User: A leucine at the end of a helix marks this site on a nuclear transport factor 2 family protein from Mycobacterium avium complex. The binder is a nanobody, with numbering sequential along each chain.

Target: MNRDLVLSALKRHRELFNAGDRDRWLANLADEPVLEEPVGSAVRRGWEHFAQIFDVVHLTPGLRLPEPDIVVVSGREAAISFKAPAGTDRLTDVVEIFTVGDDGRIAGVRTFIDPEALPT

Starting nanobody: QVQLQESGGGLVQAGGSLRLSCAASGSISRFDILGWYRQAPGKEREQVAGINSDGSTDYADSVKGRFTISRDNDTVYLQMNSLKPEDTAVYYCAAVEYLGDNIFEFYLYWGQGTQVTVSS

Predicted complex (target, then binder):
Amino acid sequence: MNRDLVLSALKRHRELFNAGDRDRWLANLADEPVLEEPVGSAVRRGWEHFAQIFDVVHLTPGLRLPEPDIVVVSGREAAISFKAPAGTDRLTDVVEIFTVGDDGRIAGVRTFIDPEALPT
Amino acid sequence: QVQLQESGGGLVQAGGSLRLSCAASGSISRFDILGWYRQAPGKEREQVAGINSDGSTDYADSVKGRFTISRDNDTVYLQMNSLKPEDTAVYYCAAVEYLGDNIFEFYLYWGQGTQVTVSS
Repeated sequence: MNRDLVLSALKRHRELFNAGDRDRWLANLADEPVLEEPVGSAVRRGWEHFAQIFDVVHLTPGLRLPEPDIVVVSGREAAISFKAPAGTDRLTDVVEIFTVGDDGRIAGVRTFIDPEALPT
Repeated sequence: QVQLQESGGGLVQAGGSLRLSCAASGSISRFDILGWYRQAPGKEREQVAGINSDGSTDYADSVKGRFTISRDNDTVYLQMNSLKPEDTAVYYCAAVEYLGDNIFEFYLYWGQGTQVTVSS
């Protein structure tokens, strides 16, 4: 079922990332995964930027992918929410839309961040 | 463009020490995160150590207690003590510059790598 396929893909994505398993985390991506992070910025295609995110986060002391607060599955897509750091002492809500391919691999990620919540 | 240059690699016997250095083509104070990755033959690149601009650090479990990351105004260092043959790898300096406090937008820079070989 699409729901089980999508939920399994999300679970693998989070668990492999947090385990630091670079090889299997990247193998859980489609051949040409699409990233828009944050939505409104440049769309990136291919696994290379996902690998850069993996490397950056794992250089960052104490940072990991949290369990989502909300998970909504529709077809081969899921919307999740979680809280992420926004500056030194603050958390902000993040919503991500995942697209999962027929083979259960992550095909796309779109990350929504309220621009008013970001320092600039 | 930012250029990162590693130095201090070489051949050392098990139980020995090496100190790696990484300098940028400017001040390293501009970077939010500095760190070290390594890649052994036939393996994926793995995190070794990272240091934030506030001085907080993180280490891979395999090097805790043996390796120390540090920095001054010009250079980031990796002190490697009690070296083991499994520490043999190319060591890469990495630097992260965030665009504001937006952790989802960044530049990631890599050095050329320096070979560390630990003989038994």

How do they meet?

Advisor: All structures and binding outcomes here are computed estimates, with nothing measured. That leucine, target L59, lies against binder I33 and Y37. The binder's CDR2 loop meets target P61, while CDR3 places F106 against target Q52, I53 and V56, and F104 against target E37, T111 and I113.

User: Does editing the binder with D58L and F106W leave binding unchanged?

Advisor: No, predicted binding goes up. Binder L58 keeps aspartate's contact with target P61 and adds L59, plausibly suiting those nonpolar neighbours better than a charge. W106 presents a larger ring to the same target Q52, I53 and V56, and binder I103 gains target P85. Neither edit can take sole credit. Both enter the template, the running best on which each trial is built.

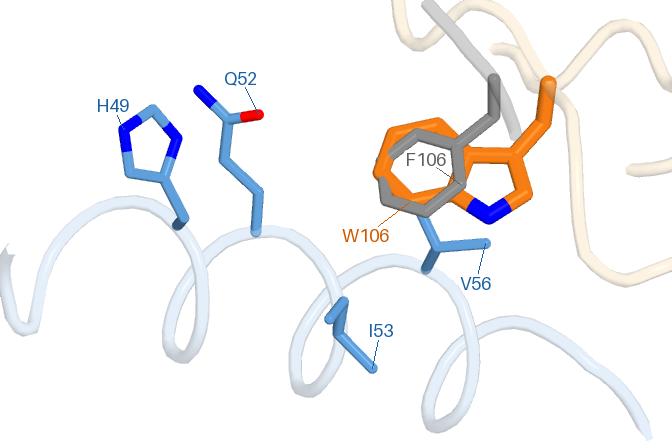
F106W beside target H49, Q52, I53 and V56, with the old side chain gray, the new one orange and target residues blue. Dashes in these pictures mark polar contacts in a single prediction; the text follows the consensus of the predictions, so the two can differ.

User: Would swapping the template for the S56A, L58W, V96A, Y98F variant improve binding?

Advisor: No, a large predicted setback, with no reliable placement on the target. In the template, binder Y98 hydrogen-bonds to target T60, which phenylalanine's side chain cannot do. Alanine at 96 may cover target V56 less well, and W58 may crowd target L59 and P61.

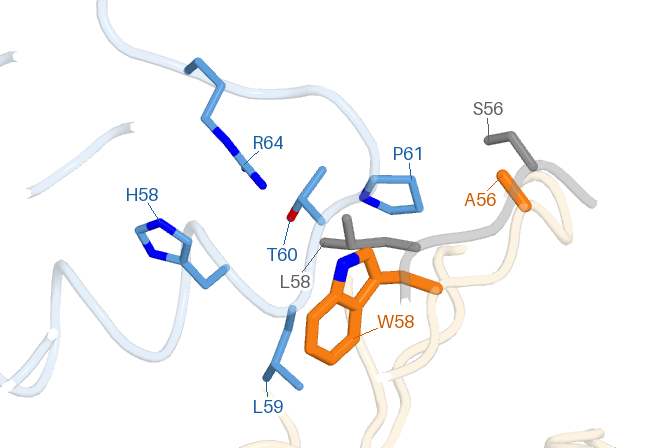
L58W and S56A near target H58, L59, T60 and P61.

User: What do G35A, L58I, F104R and W106R do to binding?

Advisor: They sharply weaken predicted binding, leaving no trustworthy complex. Template F104 touches target E37, A84, V94 and I113, while W106 rests on the target helix. Putting charged arginines on these largely nonpolar surfaces is a likely cause, though the other edits may contribute.

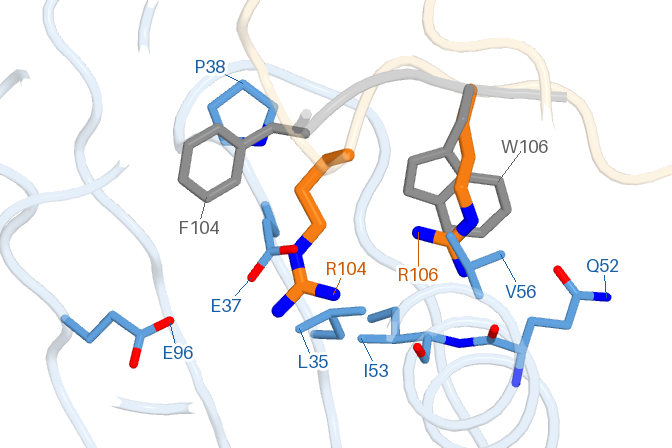
F104R and W106R laid onto the earlier design's pose, near target E37, Q52, I53 and V56.

User: Describe the consequence of S56D, L58A, Y98V and I103L.

Advisor: Decline, predicted to be steep. The binder's position becomes uncertain. Shortening L58 could uncover target L59 and P61, valine cannot supply Y98's hydrogen bond to target T60, and I103L reshapes a side chain that meets target L63 and P85.

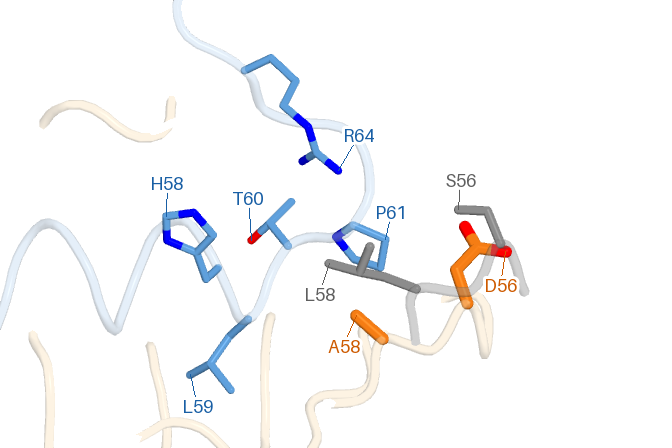
L58A and S56D near target H58, L59, T60 and P61.

User: Tell me plainly whether N52I with F104T helps or harms.

Advisor: It harms predicted binding badly, and no dependable arrangement emerges. Template N52 touches target P61, and F104 reaches target A84, V94 and I113. Threonine is probably too short to span that patch, although the edits cannot be separated.

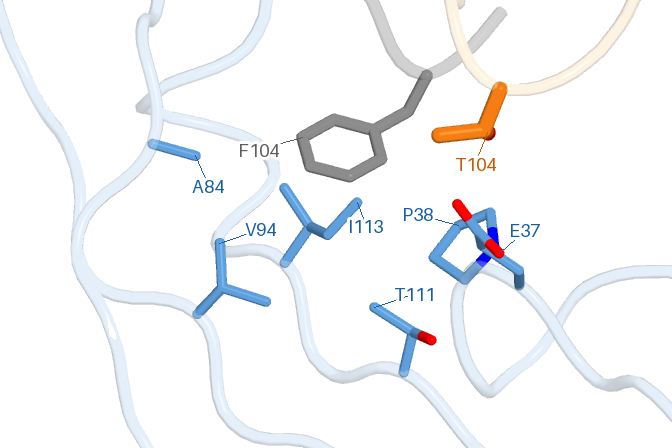
F104T among target E37, A84, V94 and I113.

User: Do S56G and F104L leave binding unchanged?

Advisor: No, predicted binding drops a long way, with no clear docking position. Binder S56 only grazes target P61, so suspicion falls more on F104L. Leucine is still nonpolar, which suggests the patch around target V94 needs a ring's size or flatness too.

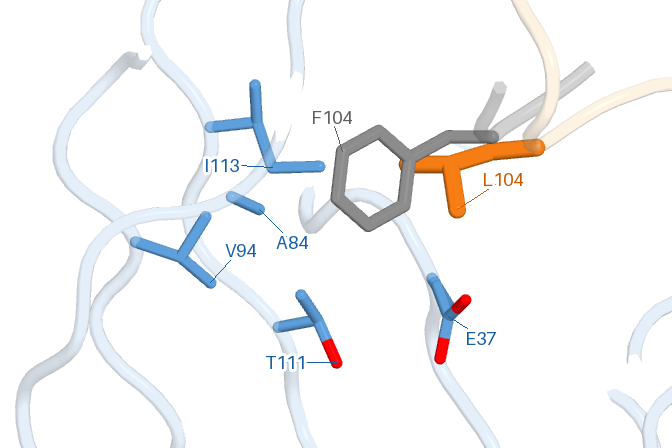
F104L among target E37, A84, V94, T111 and I113.

User: Would the D101E, W106R variant improve on the template?

Advisor: No, a major predicted setback, without a credible bound structure. Template D101 touches target G87 and P119, and glutamate keeps its charge while adding length. W106R is the more drastic edit, probably bringing an unwelcome charge against target I53 and V56.

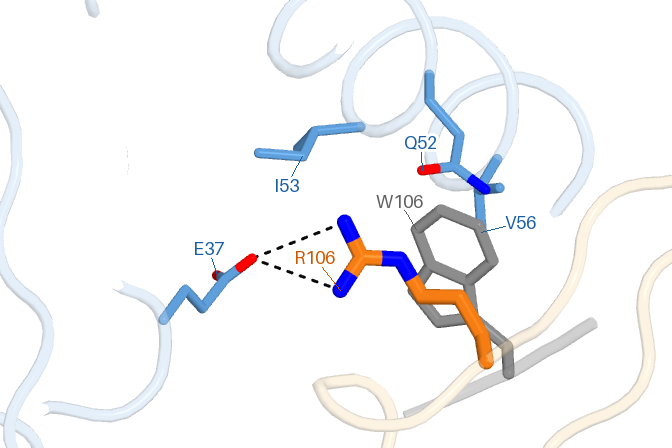
W106R beside target E37, Q52, I53 and V56.

User: What do S56F and L58Y do to binding?

Advisor: They greatly weaken it in the prediction, and the complex is unresolved. Both binder positions lie by target P61 in the template. A pair of aromatic rings may overcrowd that spot.

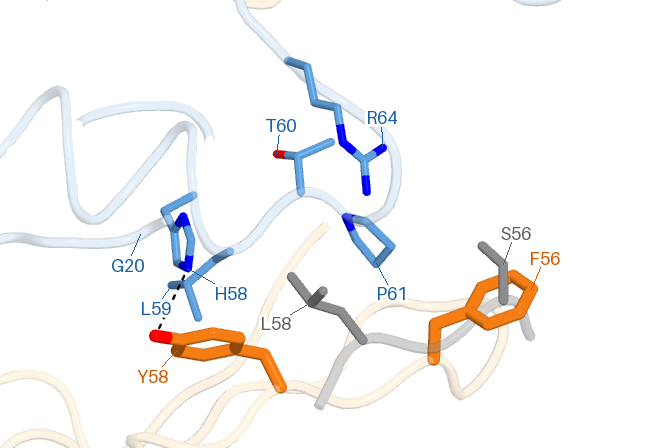
L58Y and S56F near target H58, L59, T60 and P61.

User: Give me a verdict on G50V with T57I.

Advisor: Decline, and a large one as modelled. Template G50 brushes target L59 and P61, and binder T57 only skims that proline. The variant cannot be placed reliably, and such faint contacts do not explain the loss.

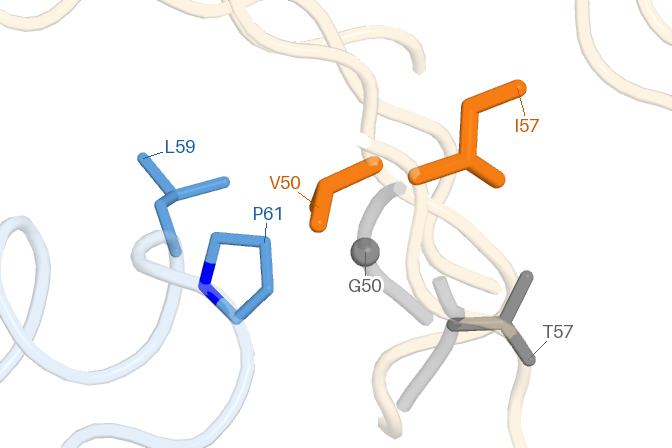
G50V and T57I beside target L59 and P61.

User: Plainly, do I33A and I103F help or harm?

Advisor: They help predicted binding. Binder F103 retains isoleucine's contacts with target L63 and P85, extends to A86 and G87, and forms a backbone-to-backbone hydrogen bond with target A86. Binder A33 keeps target L59 but gives up T60. Elsewhere, binder Q47 and D101 gain hydrogen bonds to the backbones of target H58 and T88, respectively, though D101 leaves target P119. Closer seating of CDR3 may explain the gain. Both edits join the template.

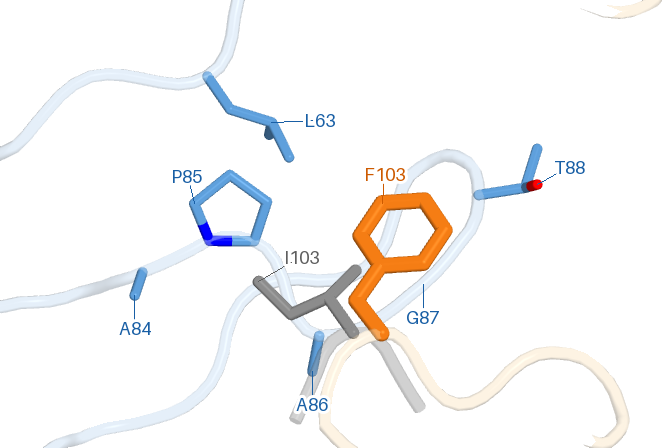
I103F beside target L63, P85, A86 and G87.

User: Do L34A and F104N leave binding unchanged?

Advisor: No, computed binding falls heavily. In the current template, F104 contacts target A86, T92, I113 and L118, whereas N104 merely grazes target E37. The binder shifts, and its D101 loses its hold on target G87 and T88. Binder position 34 hardly meets target L59 either way, so the missing ring is the likelier cause.

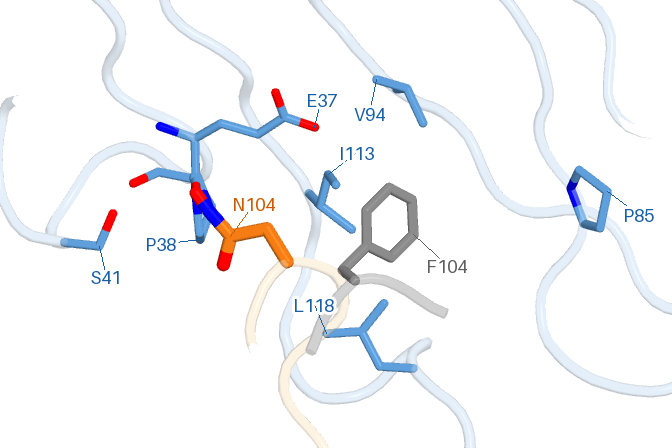
F104N among target E37, P85, V94, I113 and L118.

User: Would switching to L34E, N52Q, F103L and F104G be an improvement?

Advisor: No, a severe predicted setback, with no convincing fit. The binder loses the rings that meet target P85 and I113, and glycine offers no side chain in return. L34E may also disturb the nanobody's fold, since that position usually points inward.

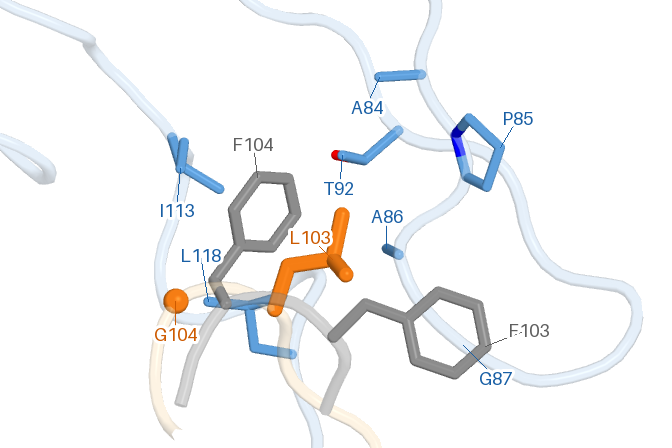
F103L and F104G laid onto the earlier design's pose, near target P85, A86, I113 and L118.

User: What do A33D and D101N do to binding?

Advisor: They weaken predicted binding considerably. Template D101 makes a salt bridge with target R90 and hydrogen-bonds to target T88. Neutral N101 instead bonds to the backbone of target P119 and T120. Binder D33 trades contact with target L59 for a hydrogen bond to T60, and binder V96 also loses that leucine. The new bonds apparently cannot repay the lost charge pairing and nonpolar cover.

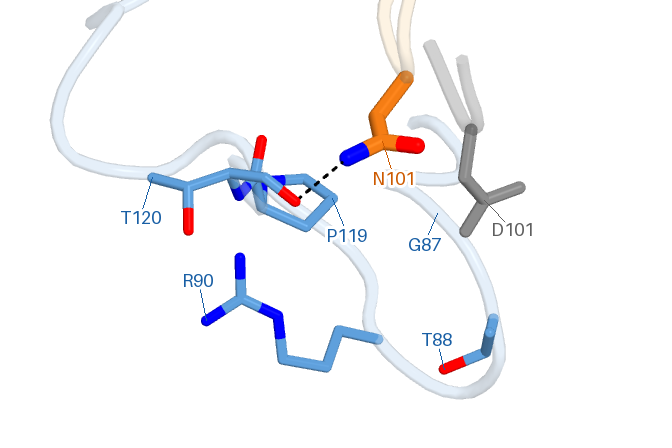
D101N with target G87, T88, R90, P119 and T120.

User: Sum up L34V with F103N.

Advisor: Decline, predicted to be large. Binder N103 only brushes target L63, losing the contacts along target P85 to G87 and the backbone bond to A86. Binder Q47 and D101 lose hydrogen bonds too. Position 34 stays marginal to the interface, so a polar side chain at 103 seems the greater problem.

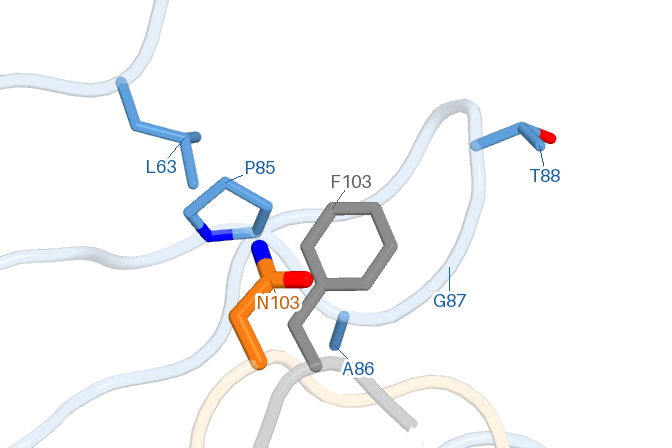
F103N beside target L63, P85, A86 and G87.

User: Do Y98R and F104D help or harm?

Advisor: They do great harm to predicted binding, and the bound arrangement is uncertain. Template Y98 lies against target V56 and bonds to T60, a fit arginine may not reproduce. Aspartate at 104 would probably face nonpolar target I113 and L118, with acidic target E37 nearby.

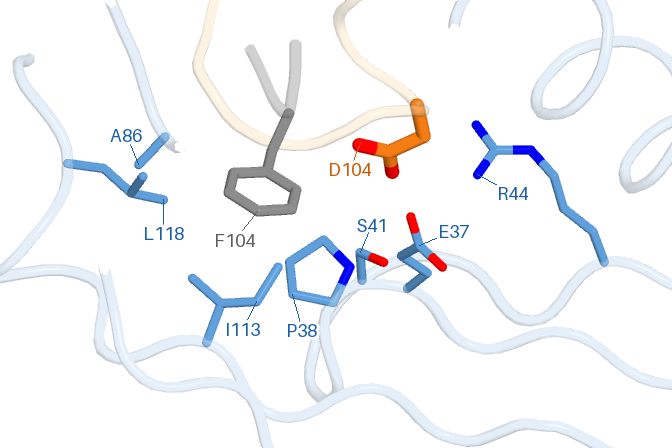
F104D laid onto the earlier design's pose, near target E37, A86, I113 and L118.

User: Do G100N and F104W leave binding unchanged?

Advisor: No, predicted binding rises. Binder W104 keeps target I113 and L118, exchanges A86 and T92 for E37 and V94, and hydrogen-bonds to the backbone of target P85. Tryptophan combines a broad ring with a hydrogen-bond donor, which seems to suit this patch. Binder N100 also reaches target T120, where glycine has no steady contact, so credit may be shared. Although binder Q47 loses its bond to target H58, both edits enter the template.

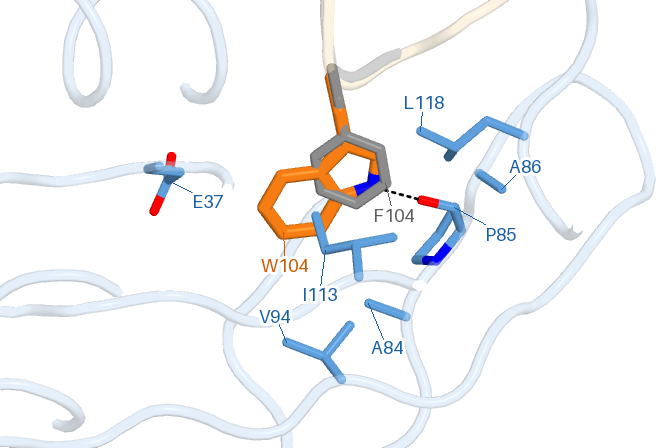
F104W among target E37, P85, V94, I113 and L118.

User: Would swapping the template for the G50V, N52D, S56N, F103P variant improve binding?

Advisor: Yes, a predicted improvement, and all these edits are kept. Binder V50 settles against target L59 and P61, N56 makes firmer contact with that proline, and D52 stays against it. Binder A94 and V96 gain target L59, and Q47 regains its bond to target H58. Better cover here may outweigh the losses: binder P103 keeps target P85 and A86 but drops G87 and the backbone bond, and binder Y37 leaves target D55. G50V also appears in a losing trial with T57I, so its surroundings or partner edits appear to matter.

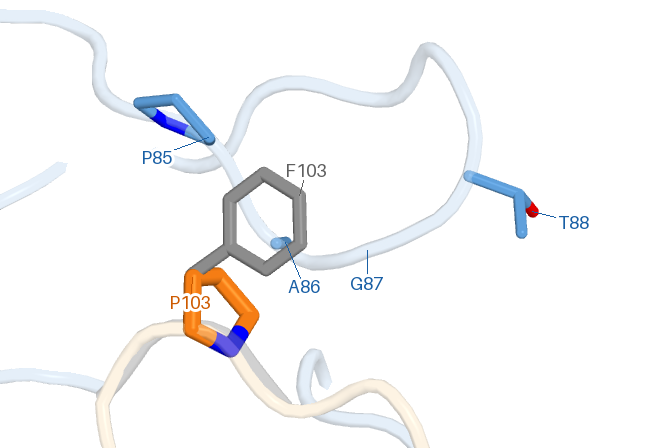
F103P beside target P85, A86, G87 and T88.

User: Which design comes out best overall?

Advisor: This last one, with a confidently modelled interface and predicted binding far better than at the start. It carries I33A, G50V, N52D, S56N, D58L, G100N, I103P, F104W and F106W.

Final nanobody: QVQLQESGGGLVQAGGSLRLSCAASGSISRFDALGWYRQAPGKEREQVAVIDSDGNTLYADSVKGRFTISRDNDTVYLQMNSLKPEDTAVYYCAAVEYLNDNPWEWYLYWGQGTQVTVSS

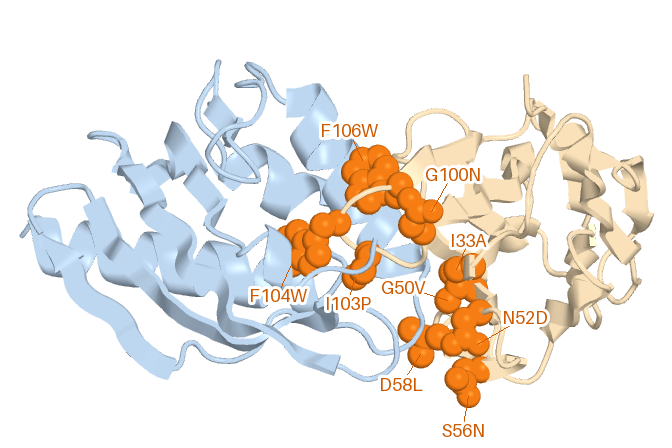
The whole final complex, with the target pale blue, the binder pale orange and side chains that differ from the start as orange spheres.

User: What does this target want from a binder?

Advisor: The predictions favor large aromatic side chains at binder 104 and 106. Tryptophan at 104 covers target A84, V94 and I113 while bonding to the P85 backbone, and tryptophan at 106 lies along target H49, Q52, I53 and V56. They also favor modest nonpolar side chains around target L59 and P61, as in binder A33, V50, L58 and V96. Binder Y98 supplies a hydrogen bond to target T60, and phenylalanine or proline at 103 fits against target P85 and A86.

Every trial combines edits, so these preferences are inferences. On that basis, avoid small or charged residues at binder 104, arginine at 106, asparagine at 103, aromatic bulk at 58 and replacing the tyrosine at 98.